Mutational analysis of a minibinder against a DUF695 domain-containing protein

The target is a DUF695 domain-containing protein. Its binding site lies mainly on strands and loops, where the nonpolar Pro29, Leu30, Met34, Pro60, Ile103 and Ile106 sit among polar residues such as Arg24, Arg135, His137 and Lys139.

Target sequence: MWPFSSKEPLDPKKLPVPKAWAKRKGQDPLGKPMVVRAHTGYSKFKGVTGYTHQVALAVPMVDTTREGFPNPGETDALTRIEGDICEVFEANRESLFVGTRTIPGICEFILYTRNPDAVQWKFDNDLLARVYTHRVHLKIQPDKSWSNYEKLL

The starting binder has 64 residues, with two helices joined by a long loop.

Starting sequence: QEPLSDDDIERRLILAILWFQDNFSVPDDGDSGSSSSSSSSIQVYALIMEIFYSYLKKNRKERR

The predicted pose of the binder on its target:
């Protein structure tokens, strides 16, 4: 075994990767609970070549426990929103859904994209028309090495 | 010039929260010295979460 390992980016011609999901519980620095659900199919790679931007879609939850975690009806709504996000953004492998991060009050859906301008356009012109029960907020930032994906693992 | 709407305030709070989630360095084996993730960063995050929770409570009351 090498004394240290390095990851290589995945060649996008080898997409799709096998779907595998892991769920874990964690805490933020305030000790508040955090739940992470990650697509681990990318875990052995240092990102995917060309998918240089992280996309975060943050959904303030409306039906939660006192601790800010979703009640069953809210979980169903978040599942439908995830489906809409994947349908809009994963078309033609333009973006890759990699997981969710749930903290009290907020569910965050995380993707990586090869086309951040198209993500912005599809958010404004498609996703917001589909997701009418919740507010959705978009953040796009460079992350060529997928360092923020590693935090989901 | 114009006052921020409730949606603009919520968006700014959420973006700040996401920034902290991406940039937190959790203290581990005691004081690390010149760490950029200080107790003041944790205090700012705590304040932002408290303000955000106030907006969530307002929205739930209006739902009734």
């Amino acid at each position: 075994m090498w004394p240290f390992s390095s990851k290589e980016p995945l060649d996008p011609k080898k997409l799709p990767v096998p779907k595998a999901w892991a769920k874990r519980k964690g805490q933020d620095p305030l000790g508040k609970p955090m739940v992470v659900r990650a697509h681990t199919g990318y875990s052995k790679f240092k990102g995917v070549t060309g998918y240089t931007h992280q996309v975060a879609l943050a959904v303030p939850m409306v039906d939660t426990t006192r601790e800010g975690f979703p009640n069953p009806g809210e979980t169903d709504a978040l599942t439908r929103i995830e489906g809409d996000i994947c349908e809009v953004f994963e078309a033609n492998r333009e973006s890759l859904f990699v997981g969710t991060r749930t903290i009290p009050g907020i569910c965050e859906f995380i993707l990586y994209t090869r086309n951040p301008d198209a993500v912005q356009w599809k958010f404004d012109n498609d996703l917001l028309a589909r997701v009418y029960t919740h507010r959705v907020h978009l953040k796009i930032q460079p992350d060529k090495s997928w360092s923020n994906y590693e935090k989901l693992l | 010039q114009e006052p921020l709407s409730d949606d603009d305030i919520e968006r700014r709070l959420i973006l700040a929260i996401l920034w902290f989630q991406d940039n937190f360095s959790v203290p581990d084996d005691g004081d690390s010295g010149s760490s950029s993730s200080s107790s003041s960063s944790i205090q700012v995050y705590a304040l932002i979460m408290e303000i955000f929770y106030s907006y969530l409570k307002k929205n739930r009351k209006e739902r009734r």

All structures and outcomes here are computed, with binding effects estimated from modelled interfaces rather than measured. Every mutation is in the binder, and each variant is built on and compared with the running best.

(1) F24L/S25D/Y55F. Binder Phe24, in the loop, rests on target Pro29, while Ser25 and Tyr55 have no steady contact. Predicted affinity rises, and this variant becomes the running best. Leu24 keeps the Pro29 contact, Asp25 grazes that proline, and binder Pro27 now meets it too. Phe55 stays clear of the target. A better-seated loop may explain the gain.

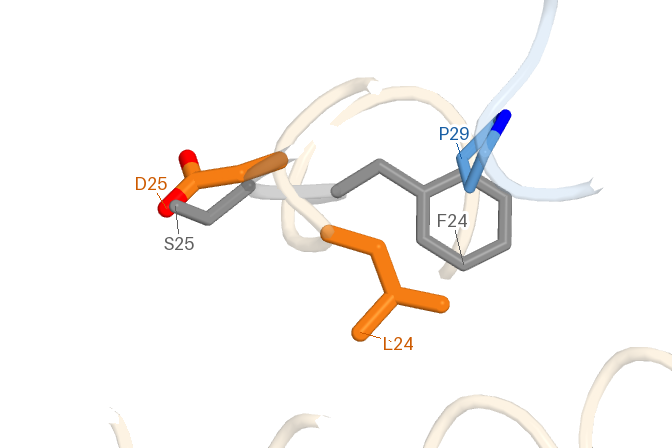
F24L and S25D beside target Pro29, with old side chains gray, new ones orange and target residues blue. Only one of the repeated predictions is pictured each time, with dashes for its possible hydrogen bonds; the text counts only contacts that most of the models share.

(2) D7S/I14M/Y45T. On the first helix, Asp7 forms a salt bridge with target Arg135, and Ile14 lies against target Pro60 and His137. On the second, Tyr45 hydrogen-bonds to target Asp28 and covers Pro29 and Leu30. The result is a large predicted loss. The binder cannot be placed reliably, perhaps because removing a charge and an aromatic ring weakens separate anchors at once.

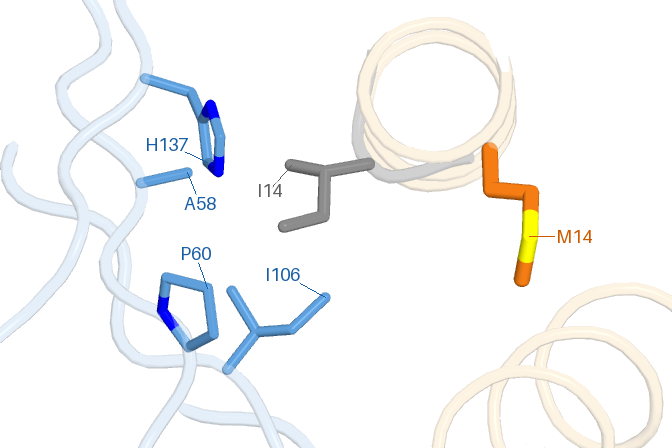
I14M laid onto the earlier design's pose, near target Ala58, Pro60, Ile106 and His137.

(3) Q21F/D29R/L56M. Binder Gln21 only brushes target Asp28, Pro29, Met34, Arg101 and Ile103. Binder Asp29 has no steady contact, and Leu56 grazes target Gly105. The variant is a better predicted binder, and all three mutations are carried forward. Phe21 presses against the residues that glutamine brushed, and its backbone hydrogen-bonds to target Lys151. Arg29 lies against target Arg24 despite their like charges, and Met56 just reaches target Pro60. The ring filling a partly nonpolar patch is a plausible cause, though it is not tested alone.

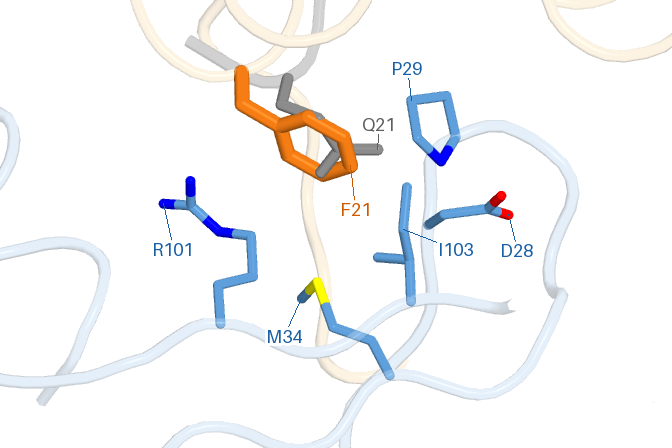
Q21F among target Asp28, Pro29, Met34, Arg101 and Ile103.

(4) R11W/D28Y/R63D. Binder Arg11 rests on target His137, and Arg63 sits near the like-charged target Arg135. Binder Asp28, in the loop, forms a salt bridge with target Arg24, a backbone hydrogen bond with Gln27 and a contact with Met34. Predicted affinity falls sharply. Trp11 touches target His137 and Leu138, but Tyr28 merely skims Gln27, and Asp63 contacts nothing. Losing the loop's attachment probably outweighs any relief of charge repulsion.

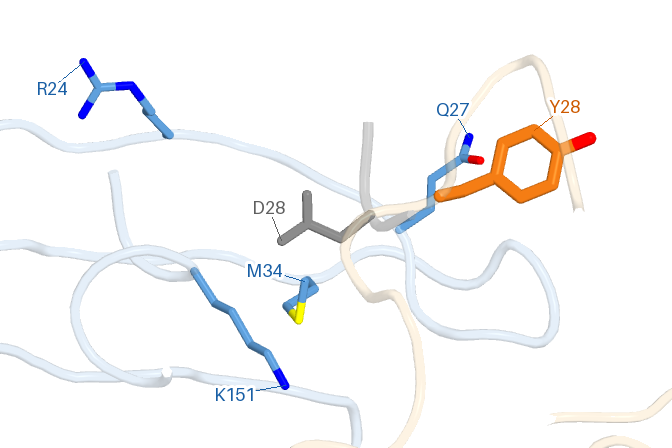
D28Y with target Arg24, Gln27, Met34 and Lys151.

(5) E10D/R11Y/D22N. Binder Glu10 touches target Pro60, pairs with Arg135 and hydrogen-bonds to His137, which binder Arg11 also contacts. Binder Asp22 forms a salt bridge with target Lys139 amid Gln54, Glu108, Gln141 and Asn148. A large predicted loss follows, with no dependable binding arrangement. Neutral asparagine cannot form the Lys139 salt bridge, which may contribute.

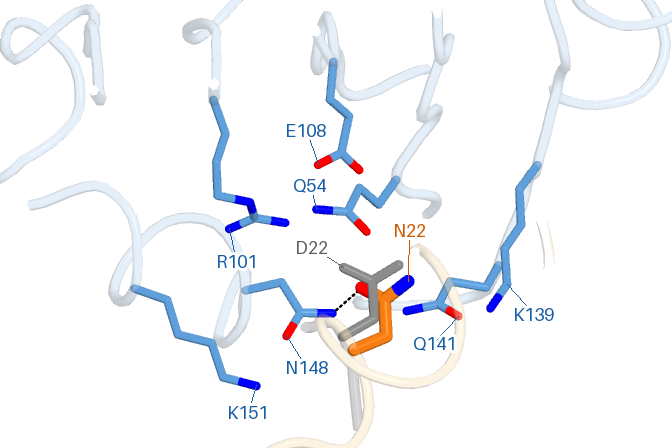
D22N with target Gln54, Arg101, Glu108, Lys139, Gln141, Asn148 and Lys151.

(6) R29E/G30R/N59E. In the binder's loop, Arg29 lies against target Arg24 and Gly30 grazes target Gln27, while Asn59 on the second helix has no steady partner. This is a poorer predicted binder. Glu59 gains a salt bridge with target Arg135, but neither new loop residue engages, and binder Asp28 loses target Arg24 and Met34. The loop appears to let go, even though glutamate might be expected to attract Arg24.

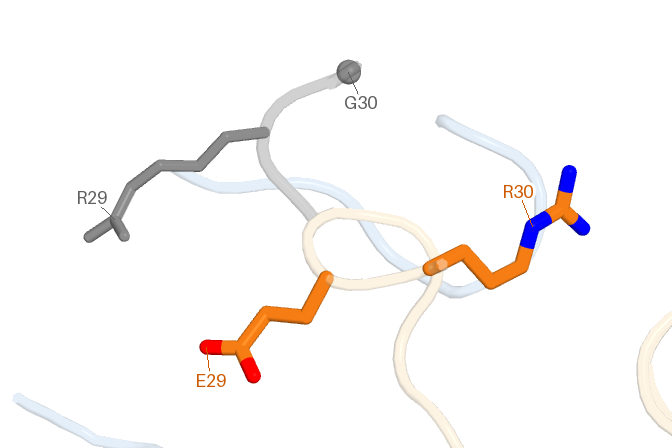
R29E and G30R, with the old binder laid onto the new pose and no target residue close enough to draw.

(7) E10F/F21L/R29M. Binder Glu10 makes polar bonds to target Arg135 and His137, Phe21 fills the patch around target Met34 and Ile103, and Arg29 contacts target Arg24. Predicted affinity falls steeply, and the complex has no trustworthy model. Leucine may underfill the patch, and phenylalanine at position 10 cannot make the polar bonds, but these effects are not separable.

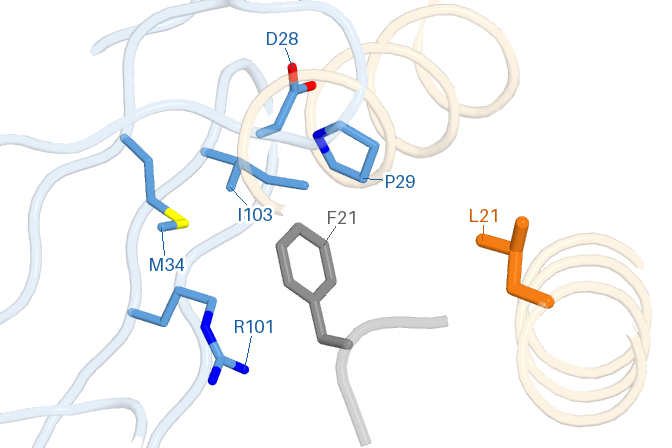
F21L laid onto the earlier design's pose, among target Asp28, Pro29, Met34, Arg101 and Ile103.

(8) R29Q/I42H/R60A. Binder Arg29 meets target Arg24, Ile42 skims target Pro29 and Leu30, and Arg60 hydrogen-bonds to the backbone of target Met61 and Val62. The outcome is a predicted loss. His42 remains peripheral, Gln29 and Ala60 make no steady contact, and binder Asp28 again loses its salt bridge. Both arginines may help hold the edges of the interface.

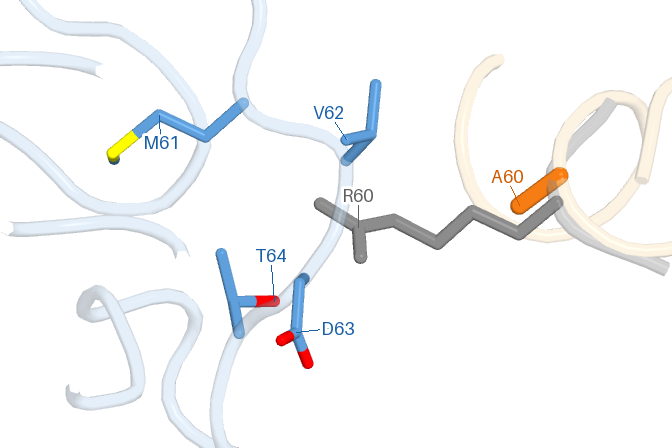
R60A beside target Met61, Val62, Asp63 and Thr64.

(9) E10S/D28A/R64Q. Binder Glu10 bonds to target Arg135 and His137, binder Asp28 pairs with target Arg24, and the terminal Arg64 is free. The variant is a much poorer predicted binder. Ser10 only grazes target His137, and neither Ala28 nor Gln64 engages the target. Two salt bridges disappear together without replacement, which may explain the size of the drop.

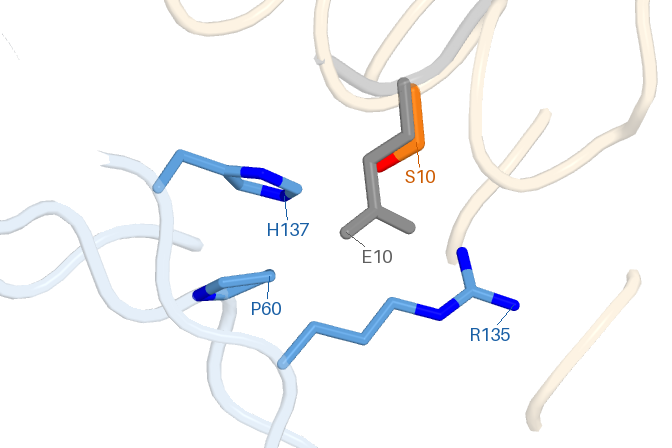
E10S near target Pro60, Arg135 and His137.

(10) E10S/L18M/F52K. Besides the polar contacts of binder Glu10, this affects Leu18, which lies against target Ala58, Glu108 and Lys139, and Phe52, which covers target Ile106. The predicted loss is large, and the binder's position becomes uncertain. A charged lysine is probably a poor partner for nonpolar Ile106, and flexible methionine may fit less snugly than leucine.

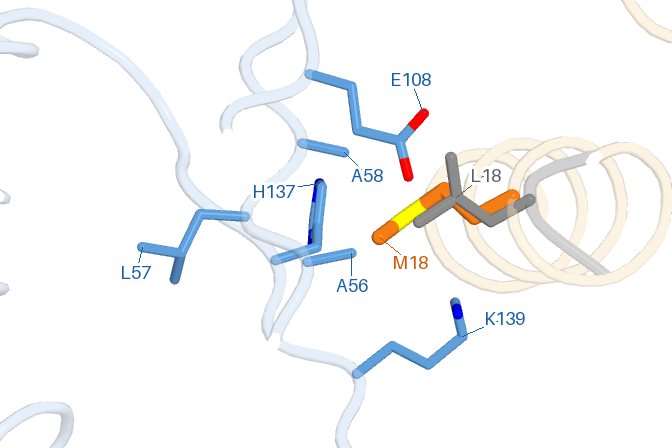
L18M with target Ala56, Leu57, Ala58, Glu108, His137 and Lys139.

(11) E10D/R11I/M56G. Binder Glu10 spans target Pro60, Arg135 and His137, Arg11 rests on His137, and Met56 lightly touches Pro60. Predicted affinity falls markedly. Asp10 keeps only the Arg135 salt bridge, Ile11 still meets His137, and Gly56 contacts nothing. Coverage of Pro60 shrinks, and glycine may also destabilize the second helix.

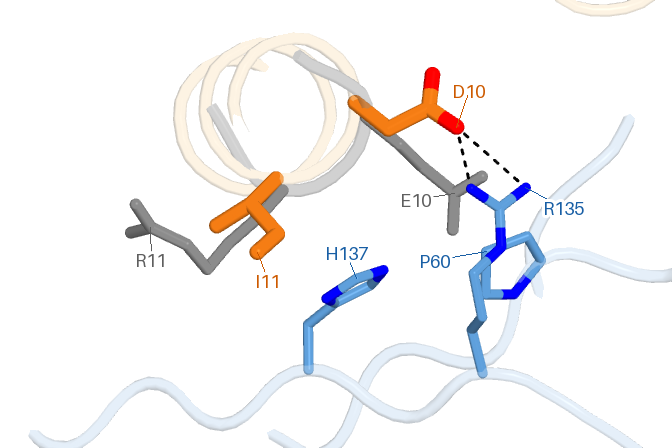
E10D and R11I near target Pro60, Arg135 and His137.

(12) L15F/F21Y/G30A. Binder Leu15 contacts target Lys139, Phe21 occupies the patch around target Met34, and Gly30 brushes target Gln27. The combination gives a predicted loss. Phe15 spreads across target Ala56, Ala58 and His137 to Lys139, while Tyr21 hydrogen-bonds to target Asp28 but loses Pro29 and Lys151. Ala30 is free. Binder Asp7, Ile14 and Leu18 each lose a contact, suggesting that added bulk shifts the first helix.

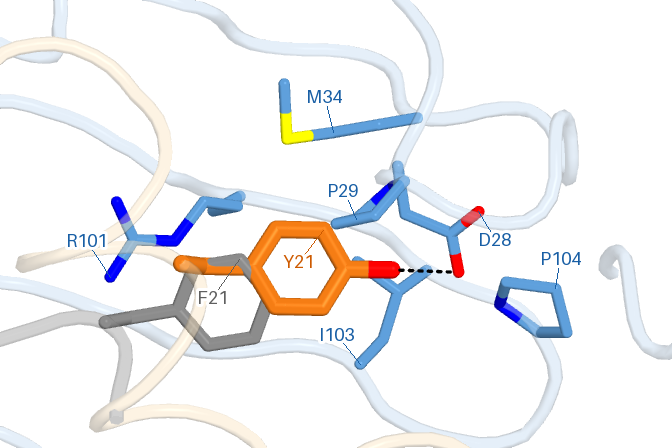
F21Y with target Asp28, Pro29, Met34, Arg101, Ile103 and Pro104.

(13) I14Q/L18Y/R29N. Binder Ile14 sits on target Pro60 and His137, Leu18 on target Ala58, Glu108 and Lys139, and Arg29 on target Arg24. This is a far poorer predicted binder, with no reliable docked structure. A polar glutamine and a bulky tyrosine probably disrupt the close-fitting aliphatic face of the first helix.

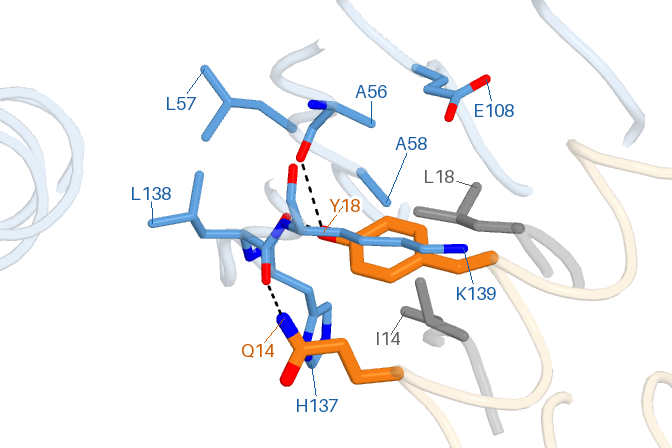
L18Y and I14Q with target Ala56, Leu57, Ala58, Glu108, His137, Leu138 and Lys139.

(14) L24F/D28L/A46L. Binder Leu24 makes a backbone hydrogen bond to target Lys151, Asp28 pairs with target Arg24, and Ala46 touches target Leu30. Predicted affinity falls. Phe24 only skims Lys151, and Leu46 keeps Leu30. Leu28 retains the backbone bond to target Gln27 and lies against Arg24, Met34 and Val36, but nonpolar contact does not seem to replace the salt bridge.

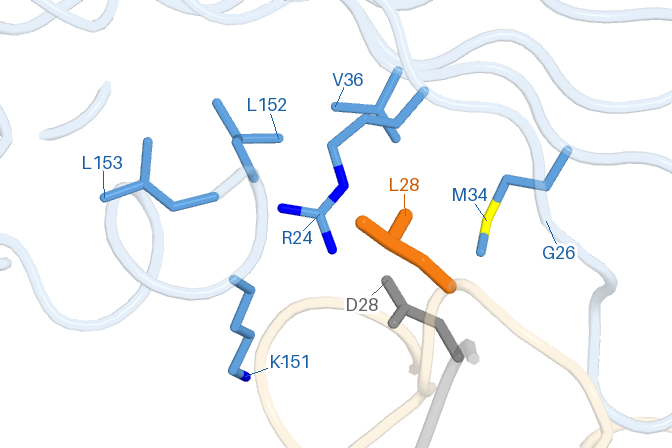
D28L with target Arg24, Gly26, Met34, Val36, Lys151, Leu152 and Leu153.

(15) R11L/I14L/Y45W. Binder Arg11 and Ile14 both touch target His137, and Tyr45 hydrogen-bonds to target Asp28 while covering Pro29 and Leu30. There is a large predicted loss. Both leucines keep the earlier contacts, and Leu14 adds target Ile106. Trp45 reaches target Ile103 but lacks the hydrogen bond, while binder Phe21 loses target Pro29. The larger ring may crowd this region, although the contacts do not fully explain so large a drop.

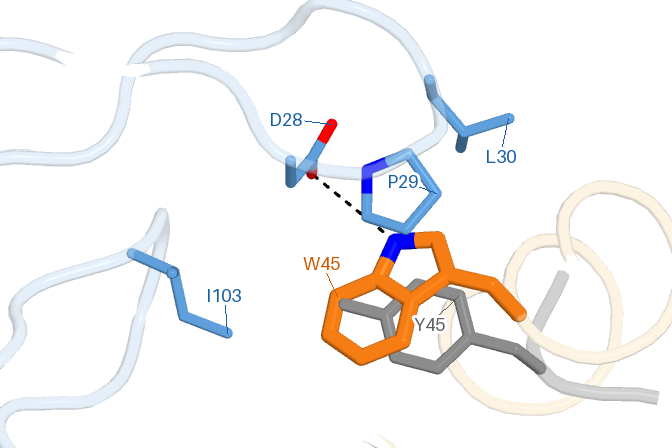
Y45W with target Asp28, Pro29, Leu30 and Ile103.

(16) F21W/D22Y/M56A. Binder Phe21 fills the patch around target Met34, Asp22 pairs with target Lys139, and Met56 grazes target Pro60. The variant is a poorer predicted binder. Trp21 covers the same patch without the backbone bond to target Lys151, and Ala56 is out of reach. Tyr22 hydrogen-bonds to target Gln54 and Glu108, which may not compensate for the missing salt bridge.

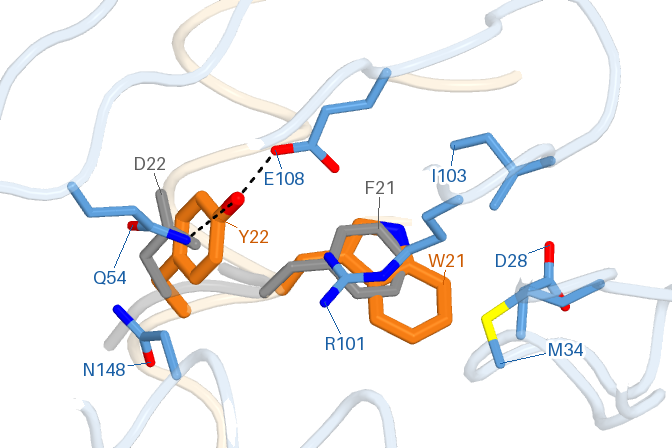
D22Y and F21W with target Asp28, Met34, Gln54, Arg101, Ile103, Glu108 and Asn148.

(17) R11T/L24G/D28A. Binder Arg11 rests on target His137, while Leu24 and Asp28 tie the loop to target Lys151 and Arg24, respectively. Predicted affinity falls. Thr11 hydrogen-bonds to His137 and binder Asp22 gains a salt bridge with target Arg101, but Gly24 and Ala28 make no steady contact. As with the other replacements of binder Asp28, a weaker hold by the loop is a likely factor.

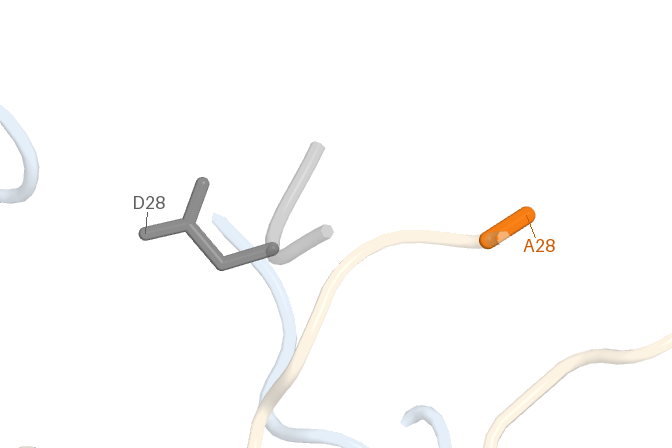
D28A, with the old binder laid onto the new pose and no target residue close enough to draw.

(18) L24W/R29Y/A46M. Binder Leu24 bonds through its backbone to target Lys151, Arg29 meets target Arg24, and Ala46 touches target Leu30. The result is a predicted loss. Trp24 moves onto target Pro29 and Met46 keeps Leu30, but Tyr29 is free and binder Asp28 loses target Arg24 and Met34. This recurring pattern suggests that Arg29 helps position its acidic neighbor.

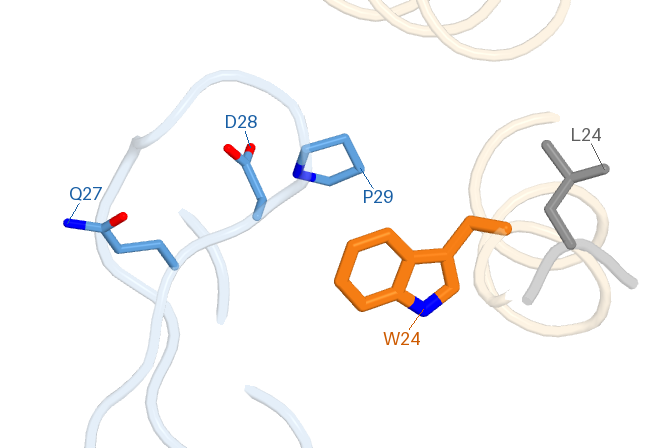
L24W beside target Gln27, Asp28 and Pro29.

(19) E10S/I14V/N59Q. Binder Glu10 engages target Pro60, Arg135 and His137, Ile14 lies on Pro60 and His137, and Asn59 has no steady partner. Predicted affinity rises, making this the running best. Ser10 hydrogen-bonds to target His137, Val14 contacts Ile106 and His137, and Gln59 hydrogen-bonds to Arg135. Binder Phe52 and Met56 now settle against target Pro60, so smaller residues on the first helix may let the second approach. E10S also appears in two large predicted losses, so its effect may depend on the accompanying mutations.

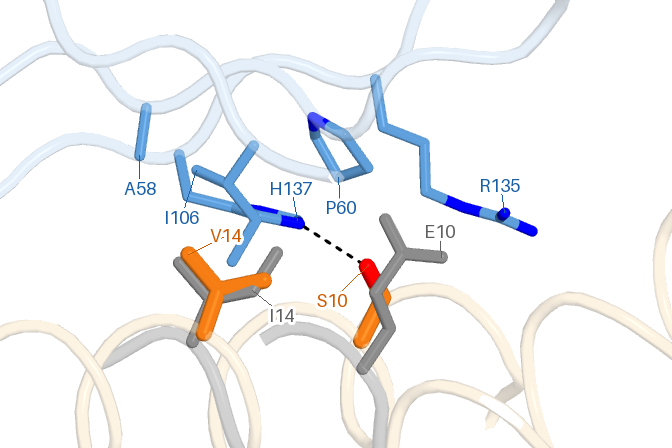
I14V and E10S with target Ala58, Pro60, Ile106, Arg135 and His137.

Variant 19 is the best design overall, combining F24L/S25D/Y55F, Q21F/D29R/L56M and E10S/I14V/N59Q. It is a far better predicted binder than the start, and its interface is modelled with confidence.

Final sequence: QEPLSDDDISRRLVLAILWFFDNLDVPDRGDSGSSSSSSSSIQVYALIMEIFYSFMKKQRKERR

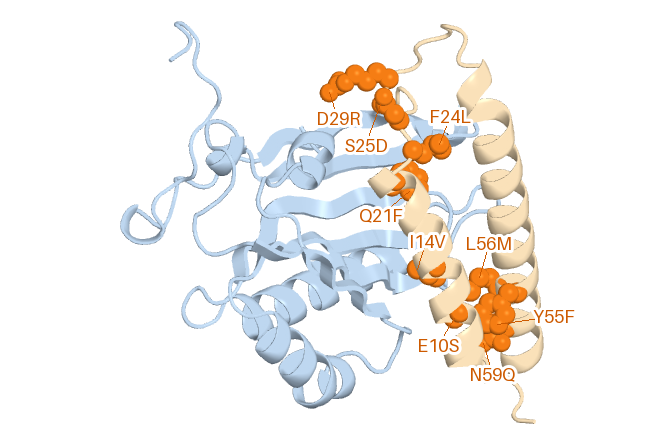
The final complex, with the target pale blue, the binder pale orange and side chains that differ from the start as orange spheres.

Although no mutation is tested alone, the predictions favor a closely fitted nonpolar center. On the binder's first helix, this means modest aliphatic residues at 14, 15, 17 and 18, facing target Ala58, Ile106, His137 and Lys139, and phenylalanine at 21 against target Pro29, Met34 and Ile103. On the second, Tyr45 covers target Pro29 and Leu30 while bonding to target Asp28, and Phe52 and Met56 cover target Pro60.

Around that center, they favor binder aspartates at 7, 22 and 28, paired with target Arg135, Lys139 and Arg24, respectively. Leu24 and Arg29 appear to support the binder's loop, and Arg11 rests on target His137. Binder Ser10 and Gln59, together with Val14, suit the region around target His137 and Arg135. The predictions argue against removing the three aspartates, replacing Arg11 or Arg29, putting charge at 52 or glycine at 56, and adding bulk at 15, 18, 21 or 45 merely to touch more of the target.